# Side-chain changes in a nanobody designed against a Brevundimonas HxlR-type protein

The target is an HTH hxlR-type domain-containing protein from an unclassified Brevundimonas.

Target sequence: MDTASHHHFHPVDRRVQAGECVVDAALDLIGGKWKGMIVYQLLSAESLRFNALKRHVGDITQRMLTKQLRELEDAGLVSRTVYAEVPPRVEYRLTQAGRGLAPVVAALRDWGETHLRLRATEDAT

Starting nanobody sequence: EVQLVESGGGLVQAGGSLRLSCVASGIDVNLDNMAWYRQPPGNERDWVATIVRDETFYADSVKGRFTVSRDNAKNTLYLQMNSLEPEDTATYYCWDDDLEIWGQGTLVTVSS

Co-folded model of the target and the binder:
Amino acid sequence: MDTASHHHFHPVDRRVQAGECVVDAALDLIGGKWKGMIVYQLLSAESLRFNALKRHVGDITQRMLTKQLRELEDAGLVSRTVYAEVPPRVEYRLTQAGRGLAPVVAALRDWGETHLRLRATEDAT
Amino acid sequence: EVQLVESGGGLVQAGGSLRLSCVASGIDVNLDNMAWYRQPPGNERDWVATIVRDETFYADSVKGRFTVSRDNAKNTLYLQMNSLEPEDTATYYCWDDDLEIWGQGTLVTVSS
């Protein structure tokens, strides 16, 4: 009996395998209020503890950050490492796939600086 | 408001067992990184056990004797303490590592 014909794939992966647009799939994978910022913060550091990540992301509850991290892990973008220390230290980092989002995050930042800053300047006049 | 309330402490003879409870309100204890600490009389607080998702970790001094667990339905963190020794005498505290809050503590006294 095949114990696992597939790894635990995120539902978005199956949609792409069925021929859906990869851009839609990617947006579903990293979209929402928090995931982009979490990825951004983890790109800026090699790894972060939960409390440090929460502080960098900002206005997020602990319950929501836990949920977001679990979803990013399930998507294969974030990994959790438990270091055998006393007491144990738990850190989060991007996987190789997660680090592949670096140019995507940079493009979003660059677009926002140009487009959203122009709107703010017009309002000031 | 978030509160952690420990109970189940008391006087027990060496070799005995106790189960401590930490009832939480304002959080879901099953989602947070939770821990037990203890403060022996006249000493600083020492780490005892931690639970992160499905993984548990123990200080060497309690490994094999203590078990940390949680109950989803009761929103409660537990510490099962077996084969108690007089050196286990301390006030035991529940700690939410994510929120960085302490419970009020429950005293455990292990007599010879």

All structures and effects on binding described here are predicted by computation, and none has been measured.

## 1. L31Q

Changing L31 in the binder's CDR1 to glutamine gives a predicted loss, and the starting design remains the running best. The leucine rests against target R63 and T66, whereas the variant cannot be placed on the target with confidence. A flexible polar amide may be a poor substitute for that packing.

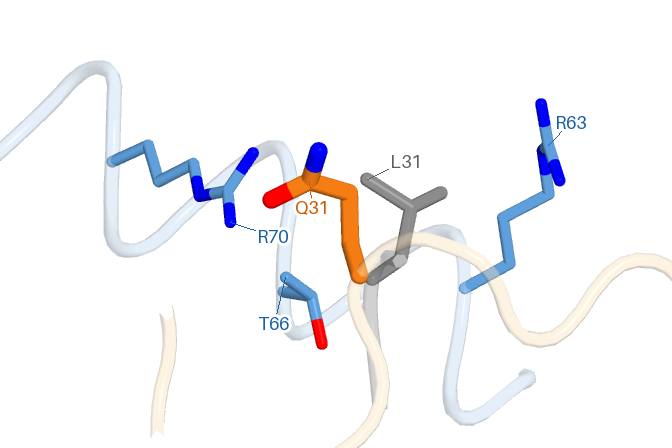
L31Q overlaid on the earlier pose, with the old side chain in gray, the new one in orange and target R63, T66 and R70 in blue. The close-ups each come from a single predicted structure, whose polar contacts are dashed; the text follows the consensus of the predictions, so the two can differ.

## 2. R53F

With R53F in CDR2, predicted affinity is about the same, and the change is not kept. The arginine forms a salt bridge with target E73 but also lies against the like-charged target R70 and R80. Phenylalanine keeps that packing while removing both the attraction and the repulsion, which may roughly cancel. The salt bridge from binder D28 to target R63 also disappears.

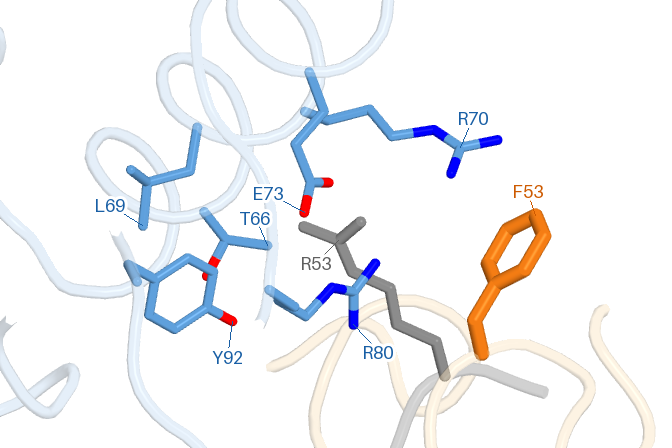
R53F with target residues including R70, E73 and R80.

## 3. L99T

The CDR3 variant L99T is predicted to bind more weakly and is set aside. Leucine contacts target Q62, and the shorter, more polar threonine may cover that surface less well, although there is no reliable model of the complex to confirm this.

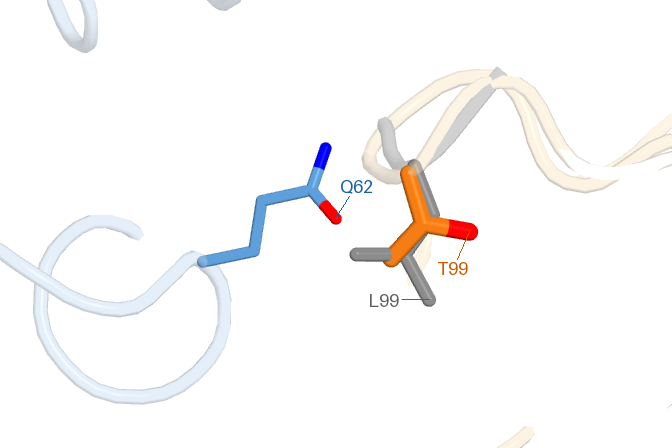
L99T overlaid on the earlier pose, beside target Q62.

## 4. D54R

Predicted affinity falls with D54R in CDR2, so the aspartate stays. D54 has no consistent partner on the target, and the variant's placement is uncertain. The contacts therefore do not explain the cost of this charge reversal.

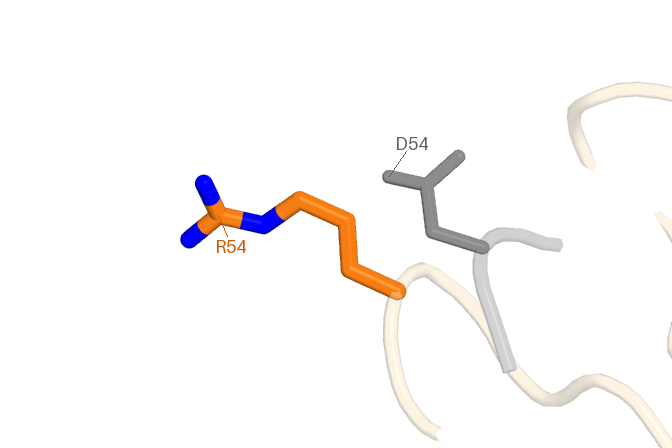
D54R, with no target residue near enough to be drawn.

## 5. V52I

V52I, also in CDR2, is predicted to boost binding and becomes the running best. Valine touches only target V90, while isoleucine also reaches target V82 and P88. The added carbon probably lets the side chain cover more of this nonpolar patch of strand and loop residues, shielding it from water.

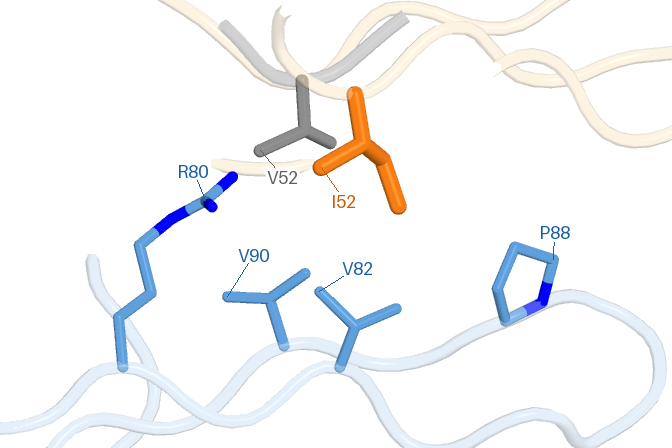
V52I with target R80, V82, P88 and V90.

## 6. I52Y

Tyrosine at the same position, I52Y, brings a large predicted loss and is discarded. Isoleucine fits against target V82, P88 and V90, but no dependable arrangement emerges with tyrosine. Its rigid ring may be too bulky for a space that suits a branched aliphatic side chain.

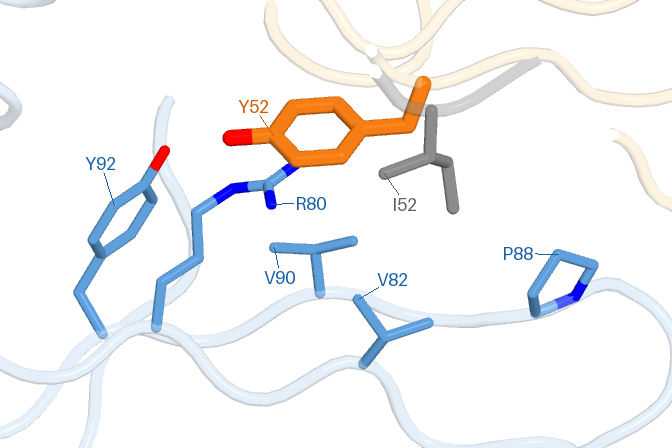
I52Y overlaid on the earlier pose, with target R80, V82, P88, V90 and Y92.

## 7. F57S

The CDR2 variant F57S is expected to be a much weaker binder, and phenylalanine is retained. Its ring lies against target P88, a favorable pairing of the kind often seen between aromatic residues and proline. The variant has no trustworthy bound model, but a small, polar serine presumably cannot replace that surface.

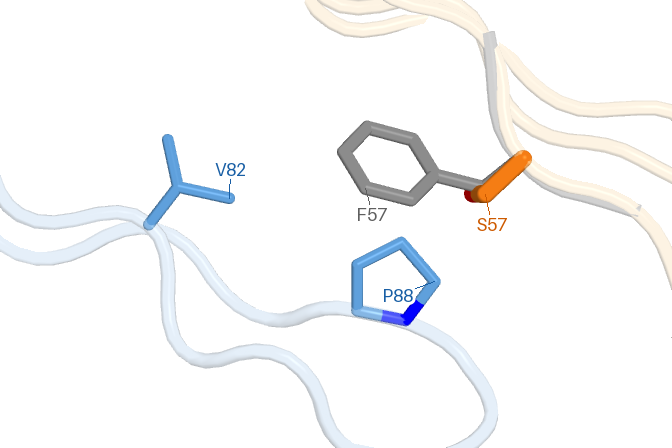
F57S overlaid on the earlier pose, with target V82 and P88.

## 8. L99K

L99K in CDR3 is predicted to diminish binding, leaving the running best as it is. Leucine's contact is with target Q62, while lysine's partners cannot be assigned with confidence. Since lysine has ample reach, the result suggests that leucine's shape or nonpolar character matters beyond length alone.

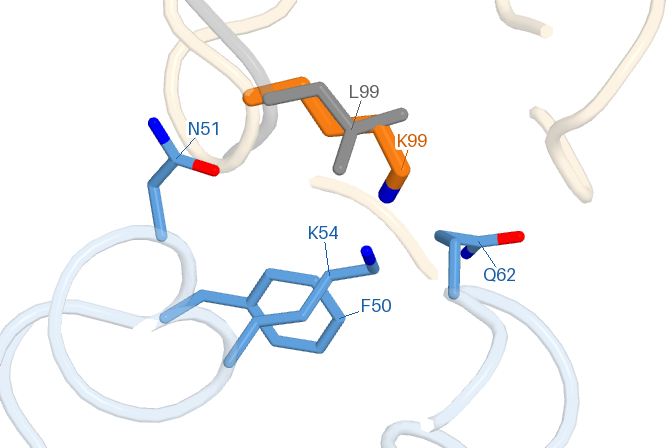
L99K with target F50, N51, K54 and Q62.

## 9. L99P

Predicted affinity also falls with L99P, which is not carried forward. How this variant sits on the target is unresolved. Proline may give up leucine's packing against target Q62, and it also restricts the backbone and removes its amide hydrogen, either of which could disturb CDR3.

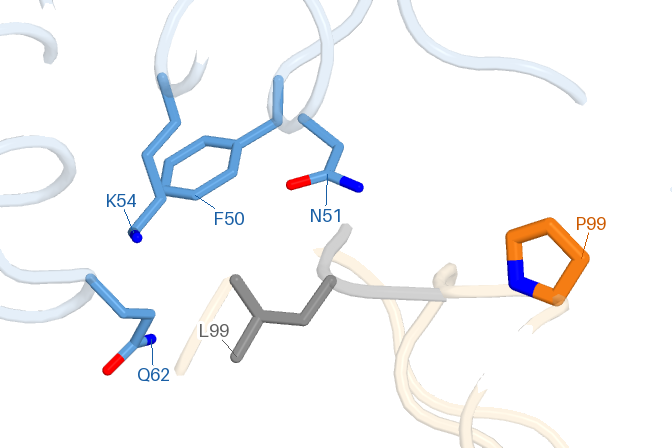
L99P overlaid on the earlier pose, with target F50, N51, K54 and Q62.

## 10. D98N

The neighboring CDR3 change D98N gives a predicted gain and joins V52I in the running best. Both side chains lean on target F50, but with asparagine a hydrogen bond also forms between the backbones of this residue and target N51. A neutral amide is probably easier to bury beside an aromatic ring than a carboxylate, which may let the loop settle into that bond.

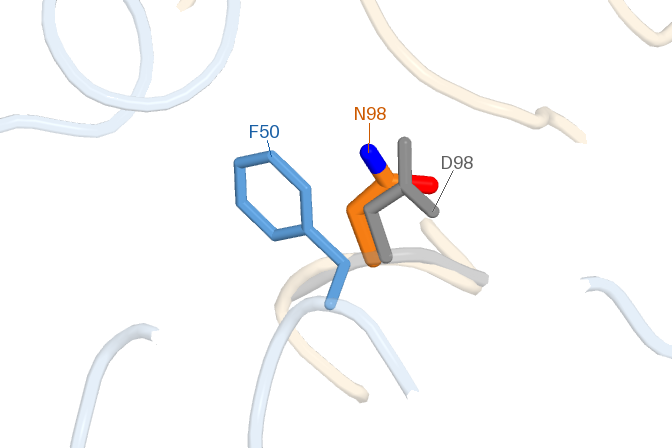
D98N beside target F50.

## 11. I52F

With I52F in CDR2, predicted affinity falls sharply, so isoleucine stays. The ring still touches target V82 and V90 but trades target P88 for R80. Elsewhere, binder D32, T50 and L99 lose their packing against target Q62, P88 and K54, respectively. These scattered losses suggest that an aromatic ring here displaces the binder, which would also fit the tyrosine result.

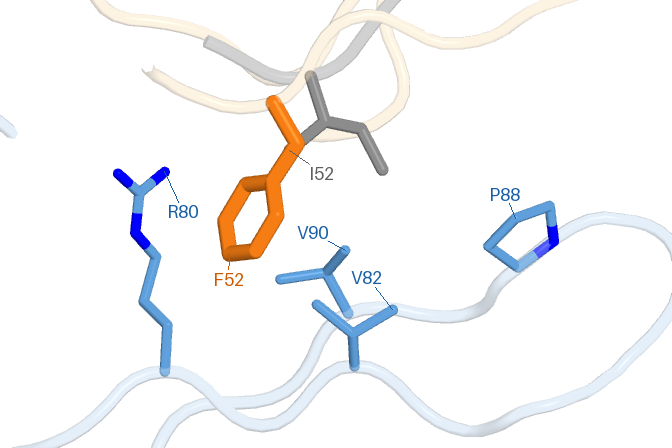
I52F with target R80, V82, P88 and V90.

## 12. L31T

L31T in CDR1 leaves predicted binding essentially unchanged and is not adopted. Threonine keeps leucine's contact with target T66, gives up target R63 and forms a hydrogen bond to target Q62. The backbone of binder L99 gains a hydrogen bond to target N51, while binder D28 loses its salt bridge to target R63. These exchanges appear to balance, so polarity alone is unlikely to explain the predicted loss with glutamine.

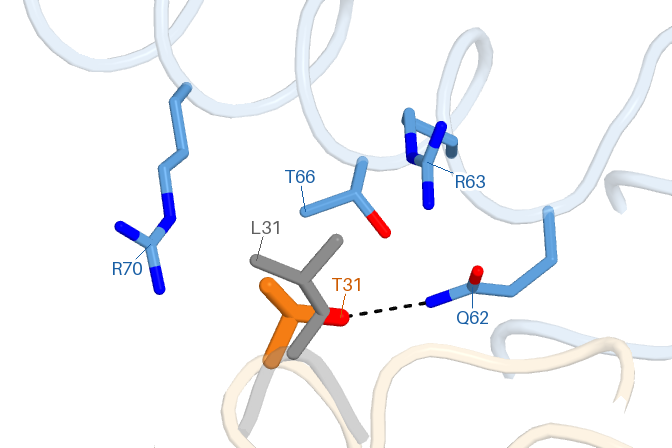
L31T with target Q62, R63, T66 and R70.

## 13. L99N

The CDR3 variant L99N is expected to be a weaker binder and is dropped. In the running best, leucine now lies against both target K54 and Q62, whereas asparagine only grazes Q62. A new hydrogen bond from binder E100 to target N51 apparently fails to compensate. Together with threonine, lysine and proline, this points to a preference for a sizeable nonpolar side chain.

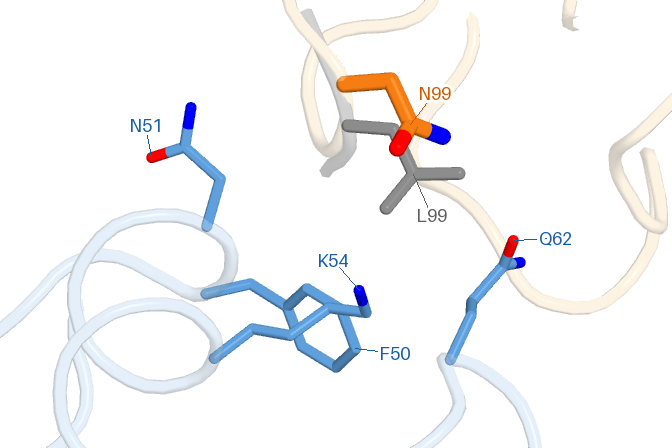
L99N with target F50, N51, K54 and Q62.

## 14. V29A

Predicted affinity rises with V29A in CDR1, and the change enters the running best. Valine makes no lasting contact with the target, but with alanine the backbones of binder A29 and I27 form hydrogen bonds to target R63. Binder D28 now rests against target T61 and bonds through its backbone to target Q62.

In exchange, binder D28 loses its salt bridge to target R63, binder L31 its packing against target T66, and binder D32 its hydrogen bond to target Q62. The smaller side chain seems to act indirectly, allowing CDR1 to present its backbone to the target helix.

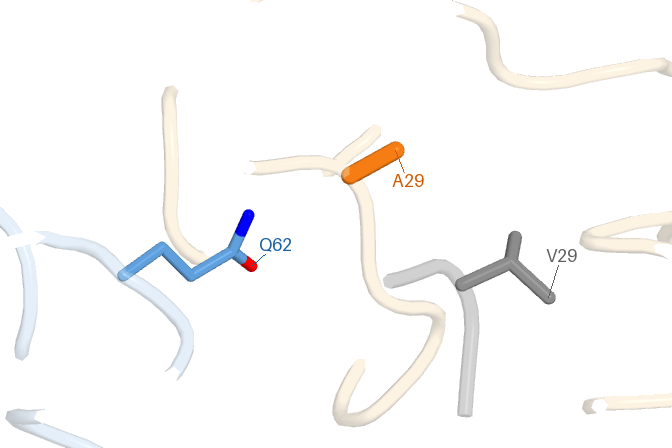
V29A beside target Q62, with the old binder overlaid on the new pose.

## 15. F57E

F57E in CDR2 gives a predicted loss and is not kept. Phenylalanine here covers target V82 and P88, while glutamate finds no stable partner, although binder Y37 gains a contact with target P87. As with serine, the likely cost is the removal of a ring from a nonpolar patch that offers little to a polar group.

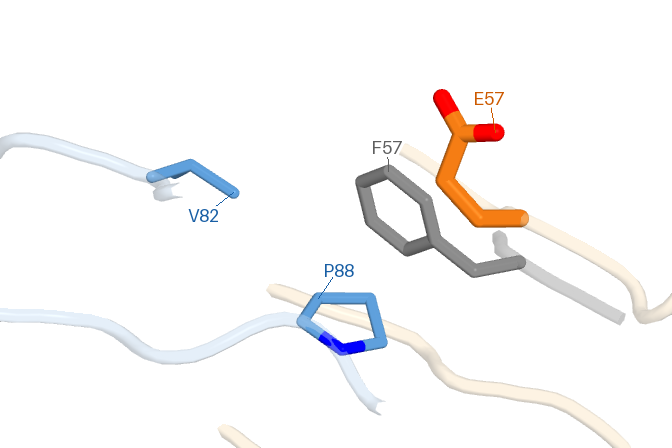
F57E with target V82 and P88.

## 16. I27S

Predicted affinity holds about level with I27S in CDR1, and the running best keeps isoleucine. I27 bonds to target R63 through its backbone, whereas serine makes only glancing contact with that residue. Neither this bond nor the isoleucine side chain appears to be essential.

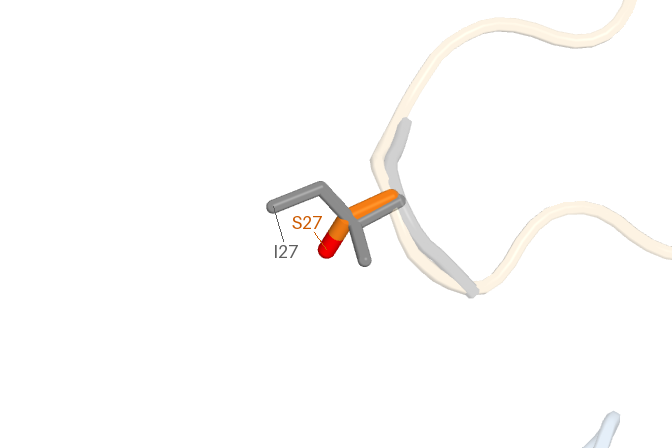
I27S, with no target residue close enough to be shown.

## 17. N30S

The CDR1 variant N30S is predicted to bind more tightly and becomes the running best. Serine preserves asparagine's packing against target Q62 and its hydrogen bond to target T66, and adds a bond from its own backbone to Q62. Binder D28 exchanges its contacts with target Q62 for a backbone-to-backbone hydrogen bond with target R63.

Further away, binder D96 gains a hydrogen bond to target Q62, and binder I52 regains contact with target P88. The shorter side chain may let the loop sit closer while still satisfying target T66.

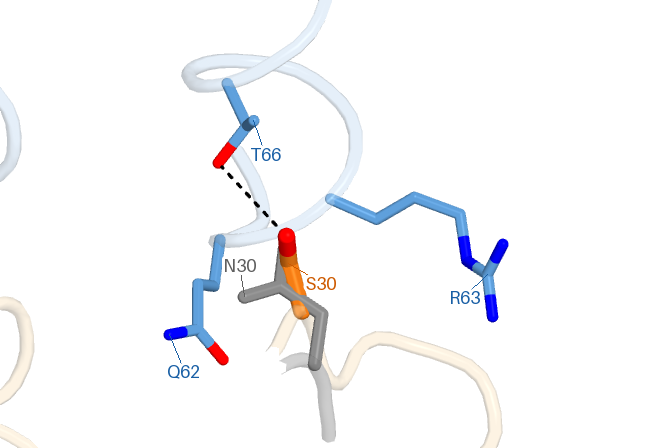
N30S with target Q62, R63 and T66.

## The final design and what the target favors

The best design overall carries V29A, N30S, V52I and D98N, and is expected to be a much stronger binder than the starting nanobody. Its interface is predicted with confidence.

Final sequence: EVQLVESGGGLVQAGGSLRLSCVASGIDASLDNMAWYRQPPGNERDWVATIIRDETFYADSVKGRFTVSRDNAKNTLYLQMNSLEPEDTATYYCWDDNLEIWGQGTLVTVSS

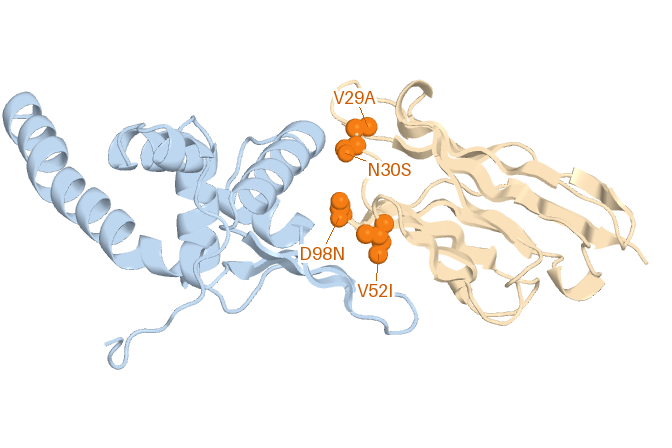
The whole final complex, with the target in pale blue, the binder in pale orange and the side chains that differ from the start as orange spheres.

The predictions favor close nonpolar packing over target V82, V86, P87, P88 and V90, supplied by the binder's framework W47 and by T50, I52 and F57 in CDR2. Position 52 does best with isoleucine, which reaches further than valine without the bulk of a ring. Position 57 favors phenylalanine over the small or charged replacements tried.

Around target T61, Q62, R63 and T66, the models favor a CDR1 that forms hydrogen bonds largely through its backbone, with a small residue at position 29 and a short hydrogen-bonding one at position 30. Binder positions 27 and 31 tolerate serine and threonine, respectively. Further along the target helix, R70 and E73 form salt bridges with binder D32 and R53, although phenylalanine serves about as well at position 53.

In CDR3, the predictions favor a neutral amide at position 98 against target F50, leucine at position 99 against target K54 and Q62, and backbone hydrogen bonds to target N51. Binder D97 and E100 pair with target R49, and binder D96 with target Q62, but these positions, like D32, W47 and T50, are untested.

The changes to avoid, by these predictions, are above all an aromatic ring at binder position 52 and serine at position 57. Smaller predicted losses come with glutamate at 57, glutamine at 31, arginine at 54, and polar residues or proline at 99.